# Mutating a nanobody against CbpM

The nanobody studied here covered a surface of the chaperone modulatory protein CbpM made of its N-terminal loop, a short helix and the loop after it, and part of a later helix. All structures and binding outcomes below were predicted by computer, and none was measured in an experiment.

Target sequence: MTEHYFKLSLTDICVAVRLPEAVFVELVQHDIVRPLGAEPAQWVFDTSMLAIAQRAARLHRDLELDWAAVAIVEKLIEQREQLQSENQLLRQQLDRFLDESRNF

Starting nanobody: QVQLQESGGGLVQPGGSLRLSCAASGSDSILAIMGWYRQVPGKERELVATIFITGTTHFADSARGRFTISRGNAKNTVYLQMNNLKPEDTAVYYCWSIDQDDLSRETWGQGTQVTVSS

Here is the predicted structure of the unmutated complex.
Amino acid sequence: MTEHYFKLSLTDICVAVRLPEAVFVELVQHDIVRPLGAEPAQWVFDTSMLAIAQRAARLHRDLELDWAAVAIVEKLIEQREQLQSENQLLRQQLDRFLDESRNF
Amino acid sequence: QVQLQESGGGLVQPGGSLRLSCAASGSDSILAIMGWYRQVPGKERELVATIFITGTTHFADSARGRFTISRGNAKNTVYLQMNNLKPEDTAVYYCWSIDQDDLSRETWGQGTQVTVSS
Repeated sequence: MTEHYFKLSLTDICVAVRLPEAVFVELVQHDIVRPLGAEPAQWVFDTSMLAIAQRAARLHRDLELDWAAVAIVEKLIEQREQLQSENQLLRQQLDRFLDESRNF
Repeated sequence: QVQLQESGGGLVQPGGSLRLSCAASGSDSILAIMGWYRQVPGKERELVATIFITGTTHFADSARGRFTISRGNAKNTVYLQMNNLKPEDTAVYYCWSIDQDDLSRETWGQGTQVTVSS
């Protein structure tokens, strides 16, 4: 996913993911998405939260998971993605280290 | 599958204007985000402007004040009006979109050349 950062209102993101605002507030209350701002009218979301919110809504609807269970699944996905990124970075560092040792 | 087709590129003198158009096909839903990126050979693609399904817009600093963006939601079309063009605006301009059915998936057009020179 190419990084695209926009400042989106609650209305913008709810229209994009096809969720009622009341349901979207549940996503925020369970830390599935973390906008800036203290109150829903002040909330600012970025583009990275669109796909997360859509996936969370599908887990809730299609697998009949309550929001607490969805939050756990989303956290595990995030951790897996982080570990994959760290693994790739470590492999790149190892390759660079091996290249430097060959160039002595 | 969503397919994007750009048009409106070409050669223009400094200070001139061009209007880029992009039409999407292959989607039954309204695209959540449509917009334009540009690329100069040897450099990374950079954002120019985007417009959300709600009409909310975003512009890169280099485009703000000179470019405007609009969309036709029913036809999944997006337009970039570029005014007061400068030689540094020379690039391949790509239409870009995110489908509302899969907000993690982006689609790119084939690109249209914009050349600003005397």

Residues are numbered sequentially along each chain, not by an antibody scheme. At the start, the nanobody's CDR2 lay against target F6, L8 and D12 to A16, while CDR3 reached target T2, H4, V15 to R18, and the helix bearing L50, Q54 and R58. Every mutation was in the nanobody, and each variant was built on and compared with the best design so far.

## I53L

I53 in CDR2 only grazed target V15. With leucine there, the nanobody was a better predicted binder, and the mutation was kept. L53 packed against V15, probably because branching farther from the backbone brought its methyl groups closer to the valine.

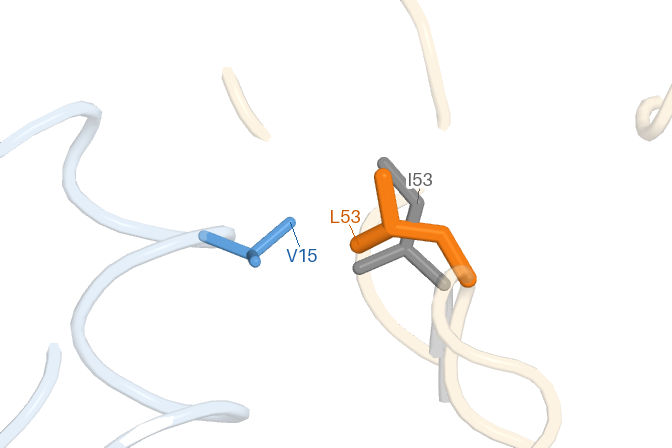
I53L beside target V15, with the old side chain gray, the new one orange and the target blue. Here and below, any dashes link polar atoms that lie close in one sampled model; only those that persist from model to model count as bonds in the text.

## T57K + H58N + S104G

In CDR2, T57 had no lasting target contact and H58 rested on target F6; S104 in CDR3 skimmed target A51. The variant was about level by the score and was not adopted. N58 stayed on F6 and hydrogen-bonded to the target's K7 backbone, but nanobody W96 lost a hydrogen bond to target H4. Gain and loss may have cancelled.

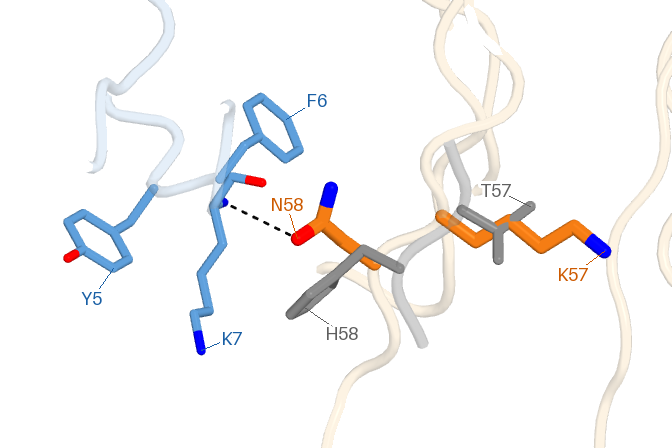
H58N and T57K near target Y5, F6 and K7.

## F52L + L53I + S104G

F52 in CDR2 lay across target L8, D12 and A16, beside the L53 contact with target V15, while S104 contributed little. The result was a far poorer predicted binder that could not be placed reliably on the target. Shrinking residue 52 while reversing I53L may have weakened the packing along the short helix.

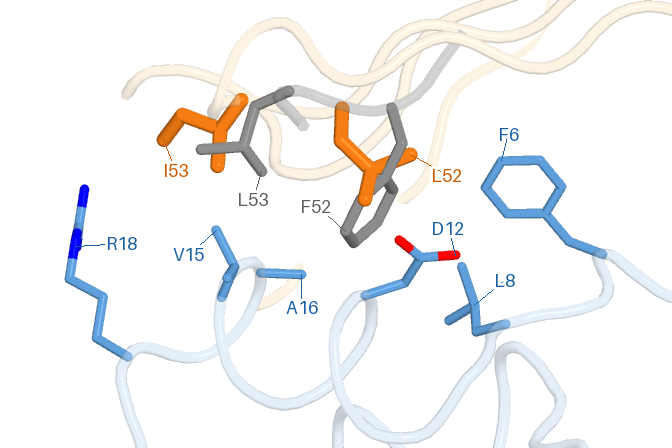
F52L and L53I with target L8, D12, V15 and A16.

## D102W

D102 in CDR3 made only glancing contact with target Q54. Tryptophan left the design far inferior by the score, with no dependable binding pose. The bulky ring may not have fitted, or the aspartate may have helped shape the loop.

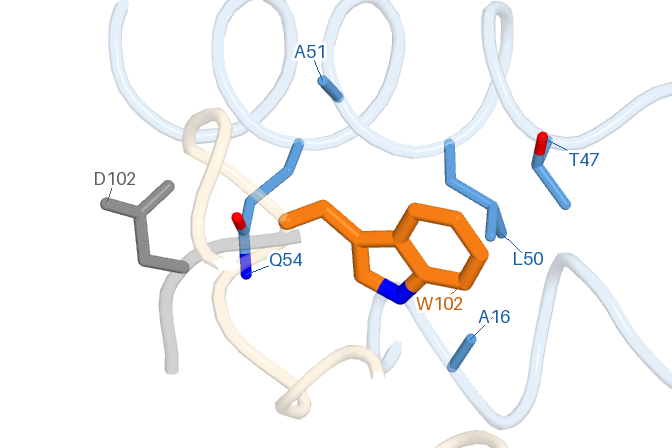
D102W, overlaid on the earlier design's pose, near target L50, A51 and Q54.

## F52L + L53I + S104E

This variant again replaced F52 and L53 on the target's short helix, but put glutamate at 104, near target A51. It was a poorer predicted binder. E104 packed on A51 and I53 on target V15, but L52 no longer reached target A16, which nanobody A32 now touched. Nanobody Q100 also lost its hydrogen bond to target R18. Since the glycine version fared worse still, residue 104 apparently mattered in this background.

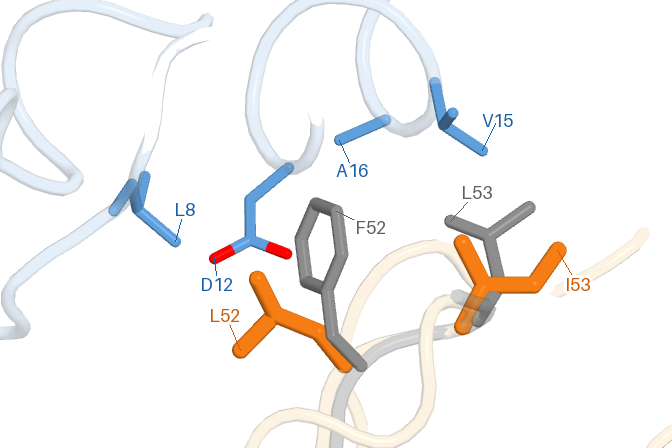
F52L and L53I against target L8, D12, V15 and A16.

## H58N

Here H58, which lay on target F6, was changed alone. The variant was an essentially unchanged predicted binder and was set aside. N58 kept the F6 contact, though nanobody Q100 stopped packing on target A16. A ring thus seemed unnecessary at 58.

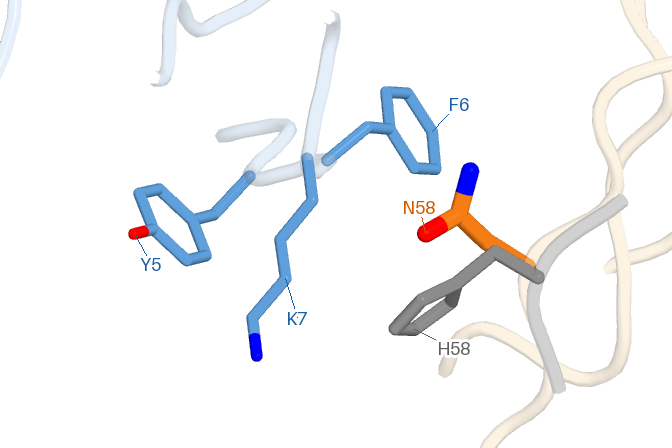
H58N beside target F6 and K7.

## T50I + F52M + H58E

Within CDR2, T50 and H58 touched target F6, and F52 covered target L8, D12 and A16. Together the mutations proved superior by the score, giving a new best design so far.

I50, M52 and E58 all packed on F6, and E58 hydrogen-bonded to the target's K7 backbone. M52 kept L8 and D12 but left A16 to nanobody A32, while nanobody T54 gained target T11. A greasier isoleucine and a flexible methionine plausibly enclosed the F6 ring better, though no single mutation could be credited.

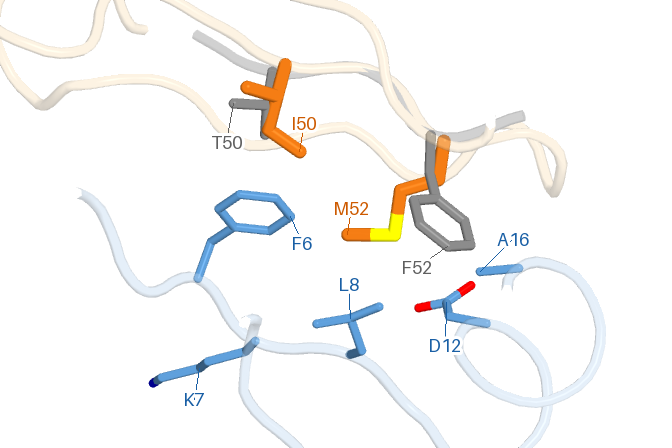
F52M and T50I around target F6, L8 and D12.

## L103W

L103 in CDR3 nestled against target V17, L50 and Q54, its backbone hydrogen-bonding to Q54. The tryptophan variant was inferior by the score. W103 kept those contacts and added target F6, A16 and A51, but packing was lost between nanobody Y37, M52 and L53 and target H4, D12 and V15, respectively. The large ring probably disturbed the fit elsewhere.

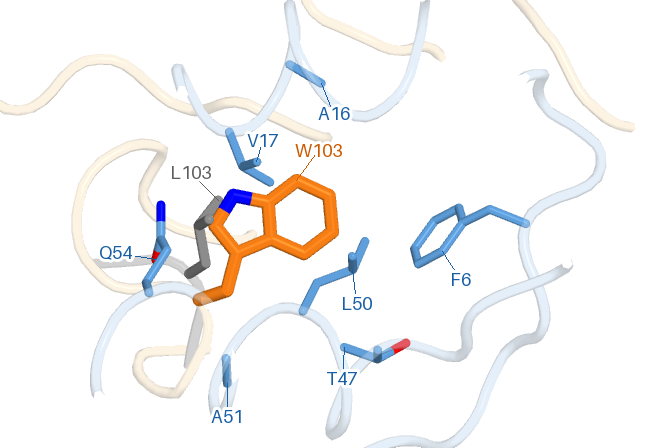
L103W among target F6, V17, L50 and Q54.

## E58S

E58 packed on target F6 and bonded to the target's K7 backbone. Serine made a much poorer predicted binder. S58 held no stable contact, and nanobody I33 also came off F6. Serine was probably too short to reach the ring, which histidine, asparagine and glutamate had all touched.

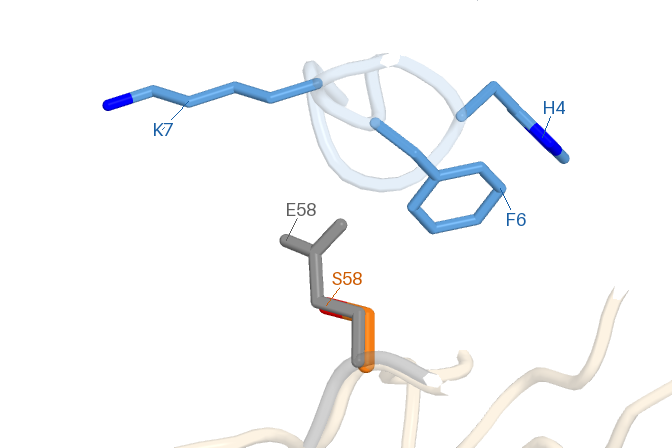
E58S near target H4, F6 and K7.

## T57K

T57 had no persistent contact with the target. Lysine nevertheless gave a better predicted binder and was carried forward. K57 made no persistent contact either, so the contacts did not explain the gain. The same mutation had earlier been part of a neutral variant, in a different background.

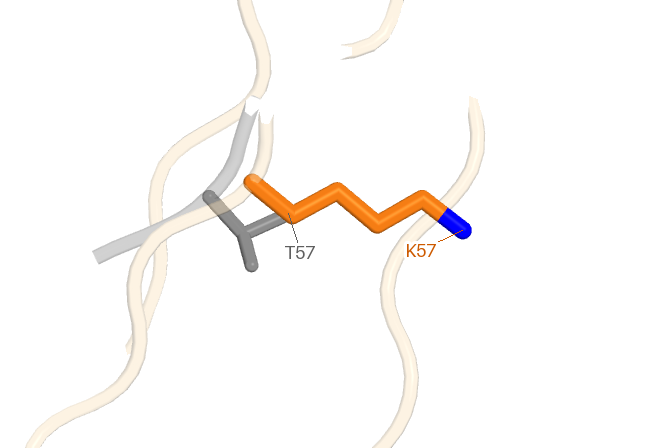
T57K, with no target residue close enough to be drawn.

## L53P + D102I + L103G

L53 packed on target V15, D102 brushed target Q54, and L103 sat against target V17, L50 and Q54. This combination was far inferior by the score and yielded no trustworthy pose. Glycine removed a hydrophobic side chain and proline may have distorted CDR2, but their effects could not be separated.

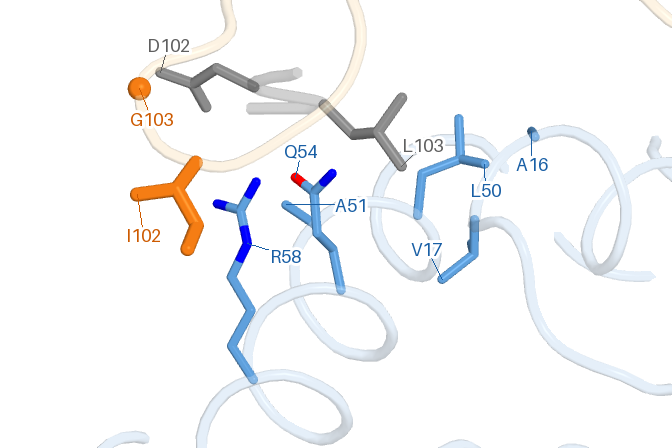
L103G and D102I, overlaid on the earlier design's pose, near target V17, L50 and Q54.

## T56L + D101N + L103Y

T56 in CDR2 hydrogen-bonded to target D12, D101 in CDR3 formed a salt bridge with target R18, and L103 lay by target V17 and L50. A far poorer predicted binder resulted, and its position on the target was uncertain. Losing a hydroxyl, losing a charge or adding a ring could each have contributed.

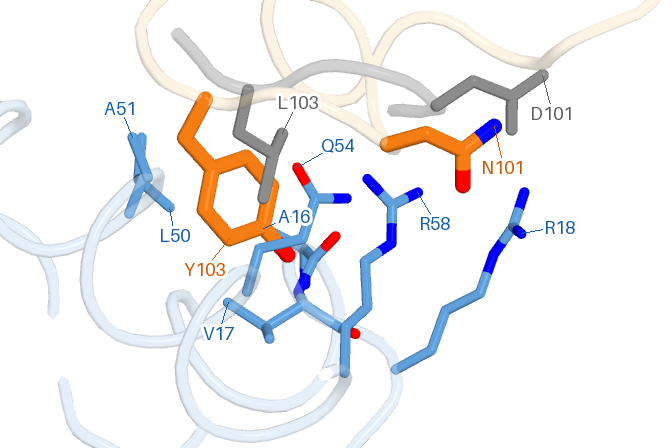
L103Y and D101N, overlaid on the earlier design's pose, near target V17, R18 and Q54.

## L103F

L103, packed against target V17, L50 and Q54, became phenylalanine. By the score, the variant was greatly inferior. F103 added target A16 and A51, while nanobody M52 lost target F6. As with tryptophan, an aromatic ring seemed to win local contacts at the expense of CDR2 packing.

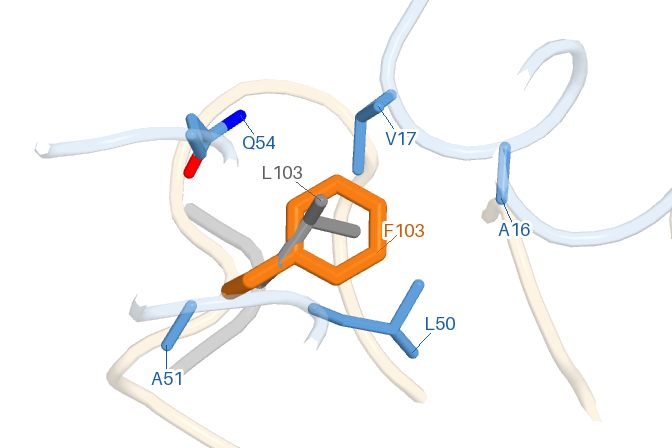
L103F among target A16, V17, L50, A51 and Q54.

## I50R + T56N + E106A

I50 lay on target F6, T56 bonded to target D12, and E106 in CDR3 packed on target M1 and T2 and hydrogen-bonded to T2 and H4. The variant was a much poorer predicted binder, and its pose shifted. N56 preserved the D12 bond, but R50 left F6, A106 had no lasting contact, and nanobody Y37 and W96 lost packing on H4. A loosened hold on the target's N-terminal loop was the likely cause.

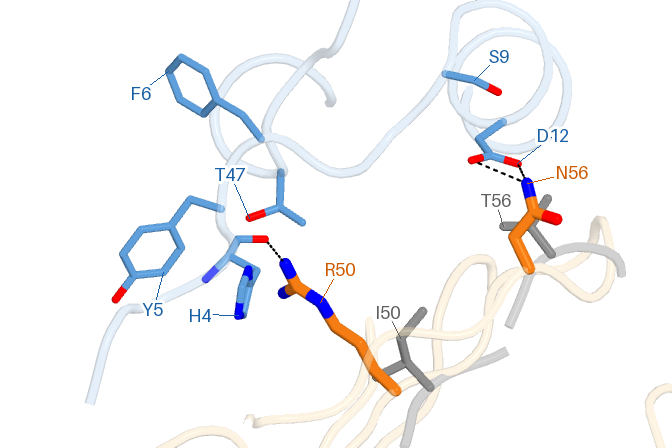
T56N and I50R near target H4, F6 and D12.

## I50R + L103F + S104G

I50 touched target F6, L103 touched target V17, L50 and Q54, and S104 grazed target M1 and A51. These mutations left the design far inferior by the score, without a credible pose. L103F had been very costly alone and may have accounted for much of this.

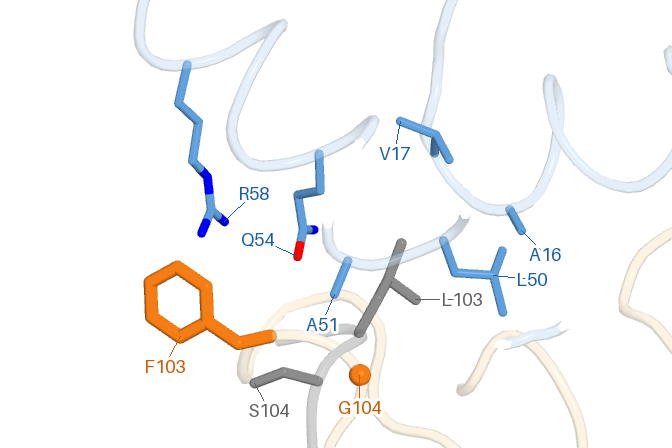
L103F and S104G, overlaid on the earlier design's pose, near target V17, L50 and A51.

## I50R

This time only I50, resting on target F6, was replaced. Arginine produced a far poorer predicted binder. R50 still packed on F6, but nanobody Y37 lost both its packing and its hydrogen bond with target H4, and nanobody T54 left target T11. A long, charged side chain probably fitted badly where the smaller threonine and isoleucine had sat.

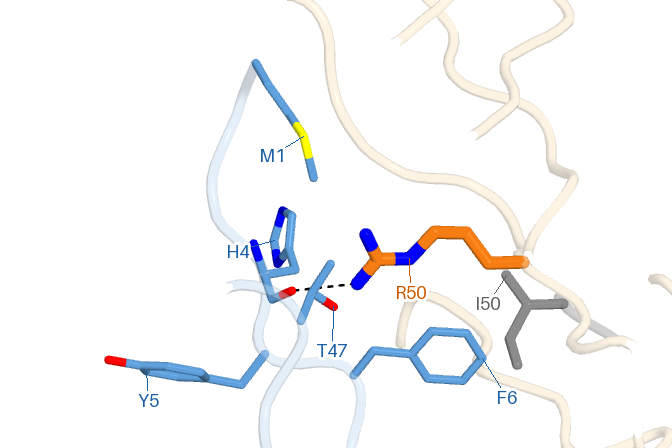
I50R near target H4, Y5 and F6.

## E58D + I98P + D102R

E58 contacted target F6 and the K7 backbone; in CDR3, I98 skimmed target M1 and L50, and D102 skimmed target Q54. The variant was far inferior by the score, and no reliable pose emerged. Proline or the charge reversal may have reshaped CDR3. Shortening residue 58 was a less certain culprit, since the similarly sized asparagine had been tolerated.

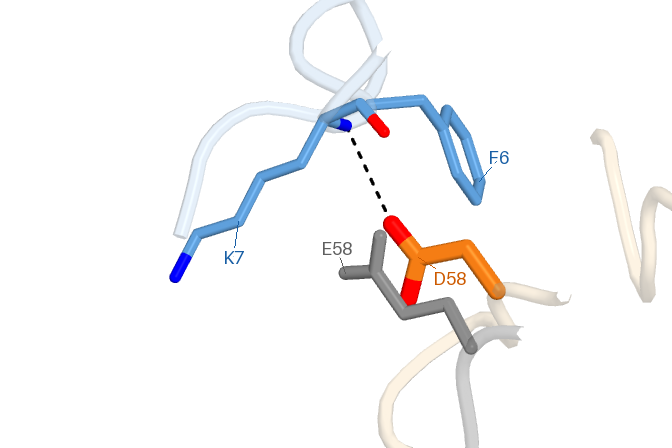
E58D beside target F6 and K7.

## L103W with K57 present

L103, still against target V17, L50 and Q54, again became tryptophan. Compared with the best design so far, this was a much poorer predicted binder. W103 spread onto target F6, A16 and A51 as before, while nanobody Y37 lost target H4 and nanobody A32 lost target A16. Excess bulk again seemed responsible.

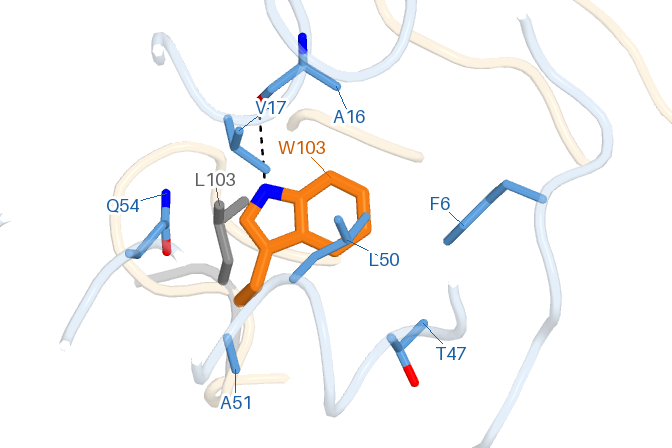
L103W with target F6, A16, V17, L50 and Q54.

## I33M

I33 in CDR1 packed on target F6. Methionine was inferior by the score. M33 kept F6 and reached target T47, but nanobody E58 lost its bond to the target's K7 backbone. The longer side chain may have nudged the target's loop.

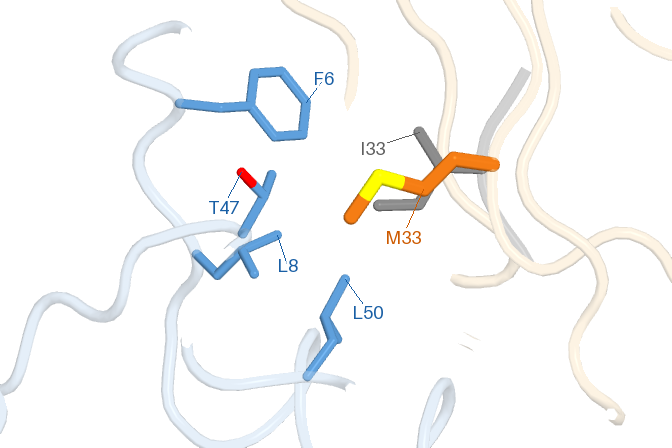
I33M near target F6 and T47.

## The final design

The best design overall carried T50I + F52M + I53L + T57K + H58E, all in CDR2. It was a far better predicted binder than the starting nanobody, with a confidently modelled interface.

Final sequence: QVQLQESGGGLVQPGGSLRLSCAASGSDSILAIMGWYRQVPGKERELVAIIMLTGTKEFADSARGRFTISRGNAKNTVYLQMNNLKPEDTAVYYCWSIDQDDLSRETWGQGTQVTVSS

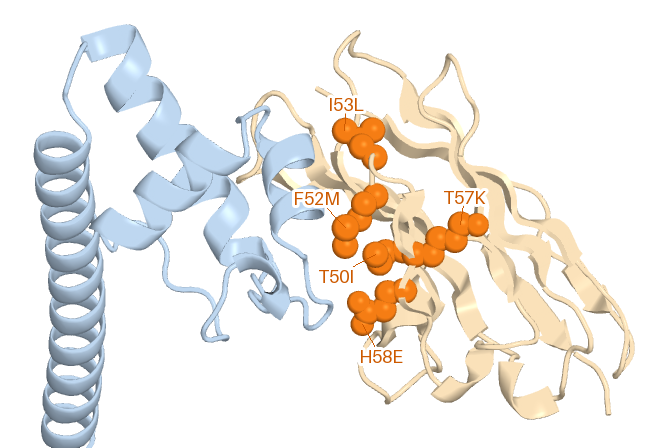
The final complex, with the target pale blue, the nanobody pale orange and the side chains that differ from the start as orange spheres.

## What CbpM wants from a binder

The predictions favored snug packing around target F6, supplied by nanobody I33, I50, M52, W96 and E58, the last also bonding to the target's K7 backbone. Along the short helix, they favored leucine at nanobody 53 against target V15. In CDR3, leucine at 103 suited target V17, L50 and Q54. Lysine at nanobody 57 helped for no visible reason.

Polar contacts completed the modelled interface, though none of these was tested alone: nanobody T54 and T56 offered hydroxyls to target D12, Q100 and D101 paired with target R18, and Y37, W96 and E106 hydrogen-bonded to target H4.

The predictions disfavored aromatic rings at nanobody 103, tryptophan at 102, arginine at 50, serine at 58 and methionine at 33. Extra contacts at one position were a poor trade whenever they loosened the hold on target H4, F6 or K7.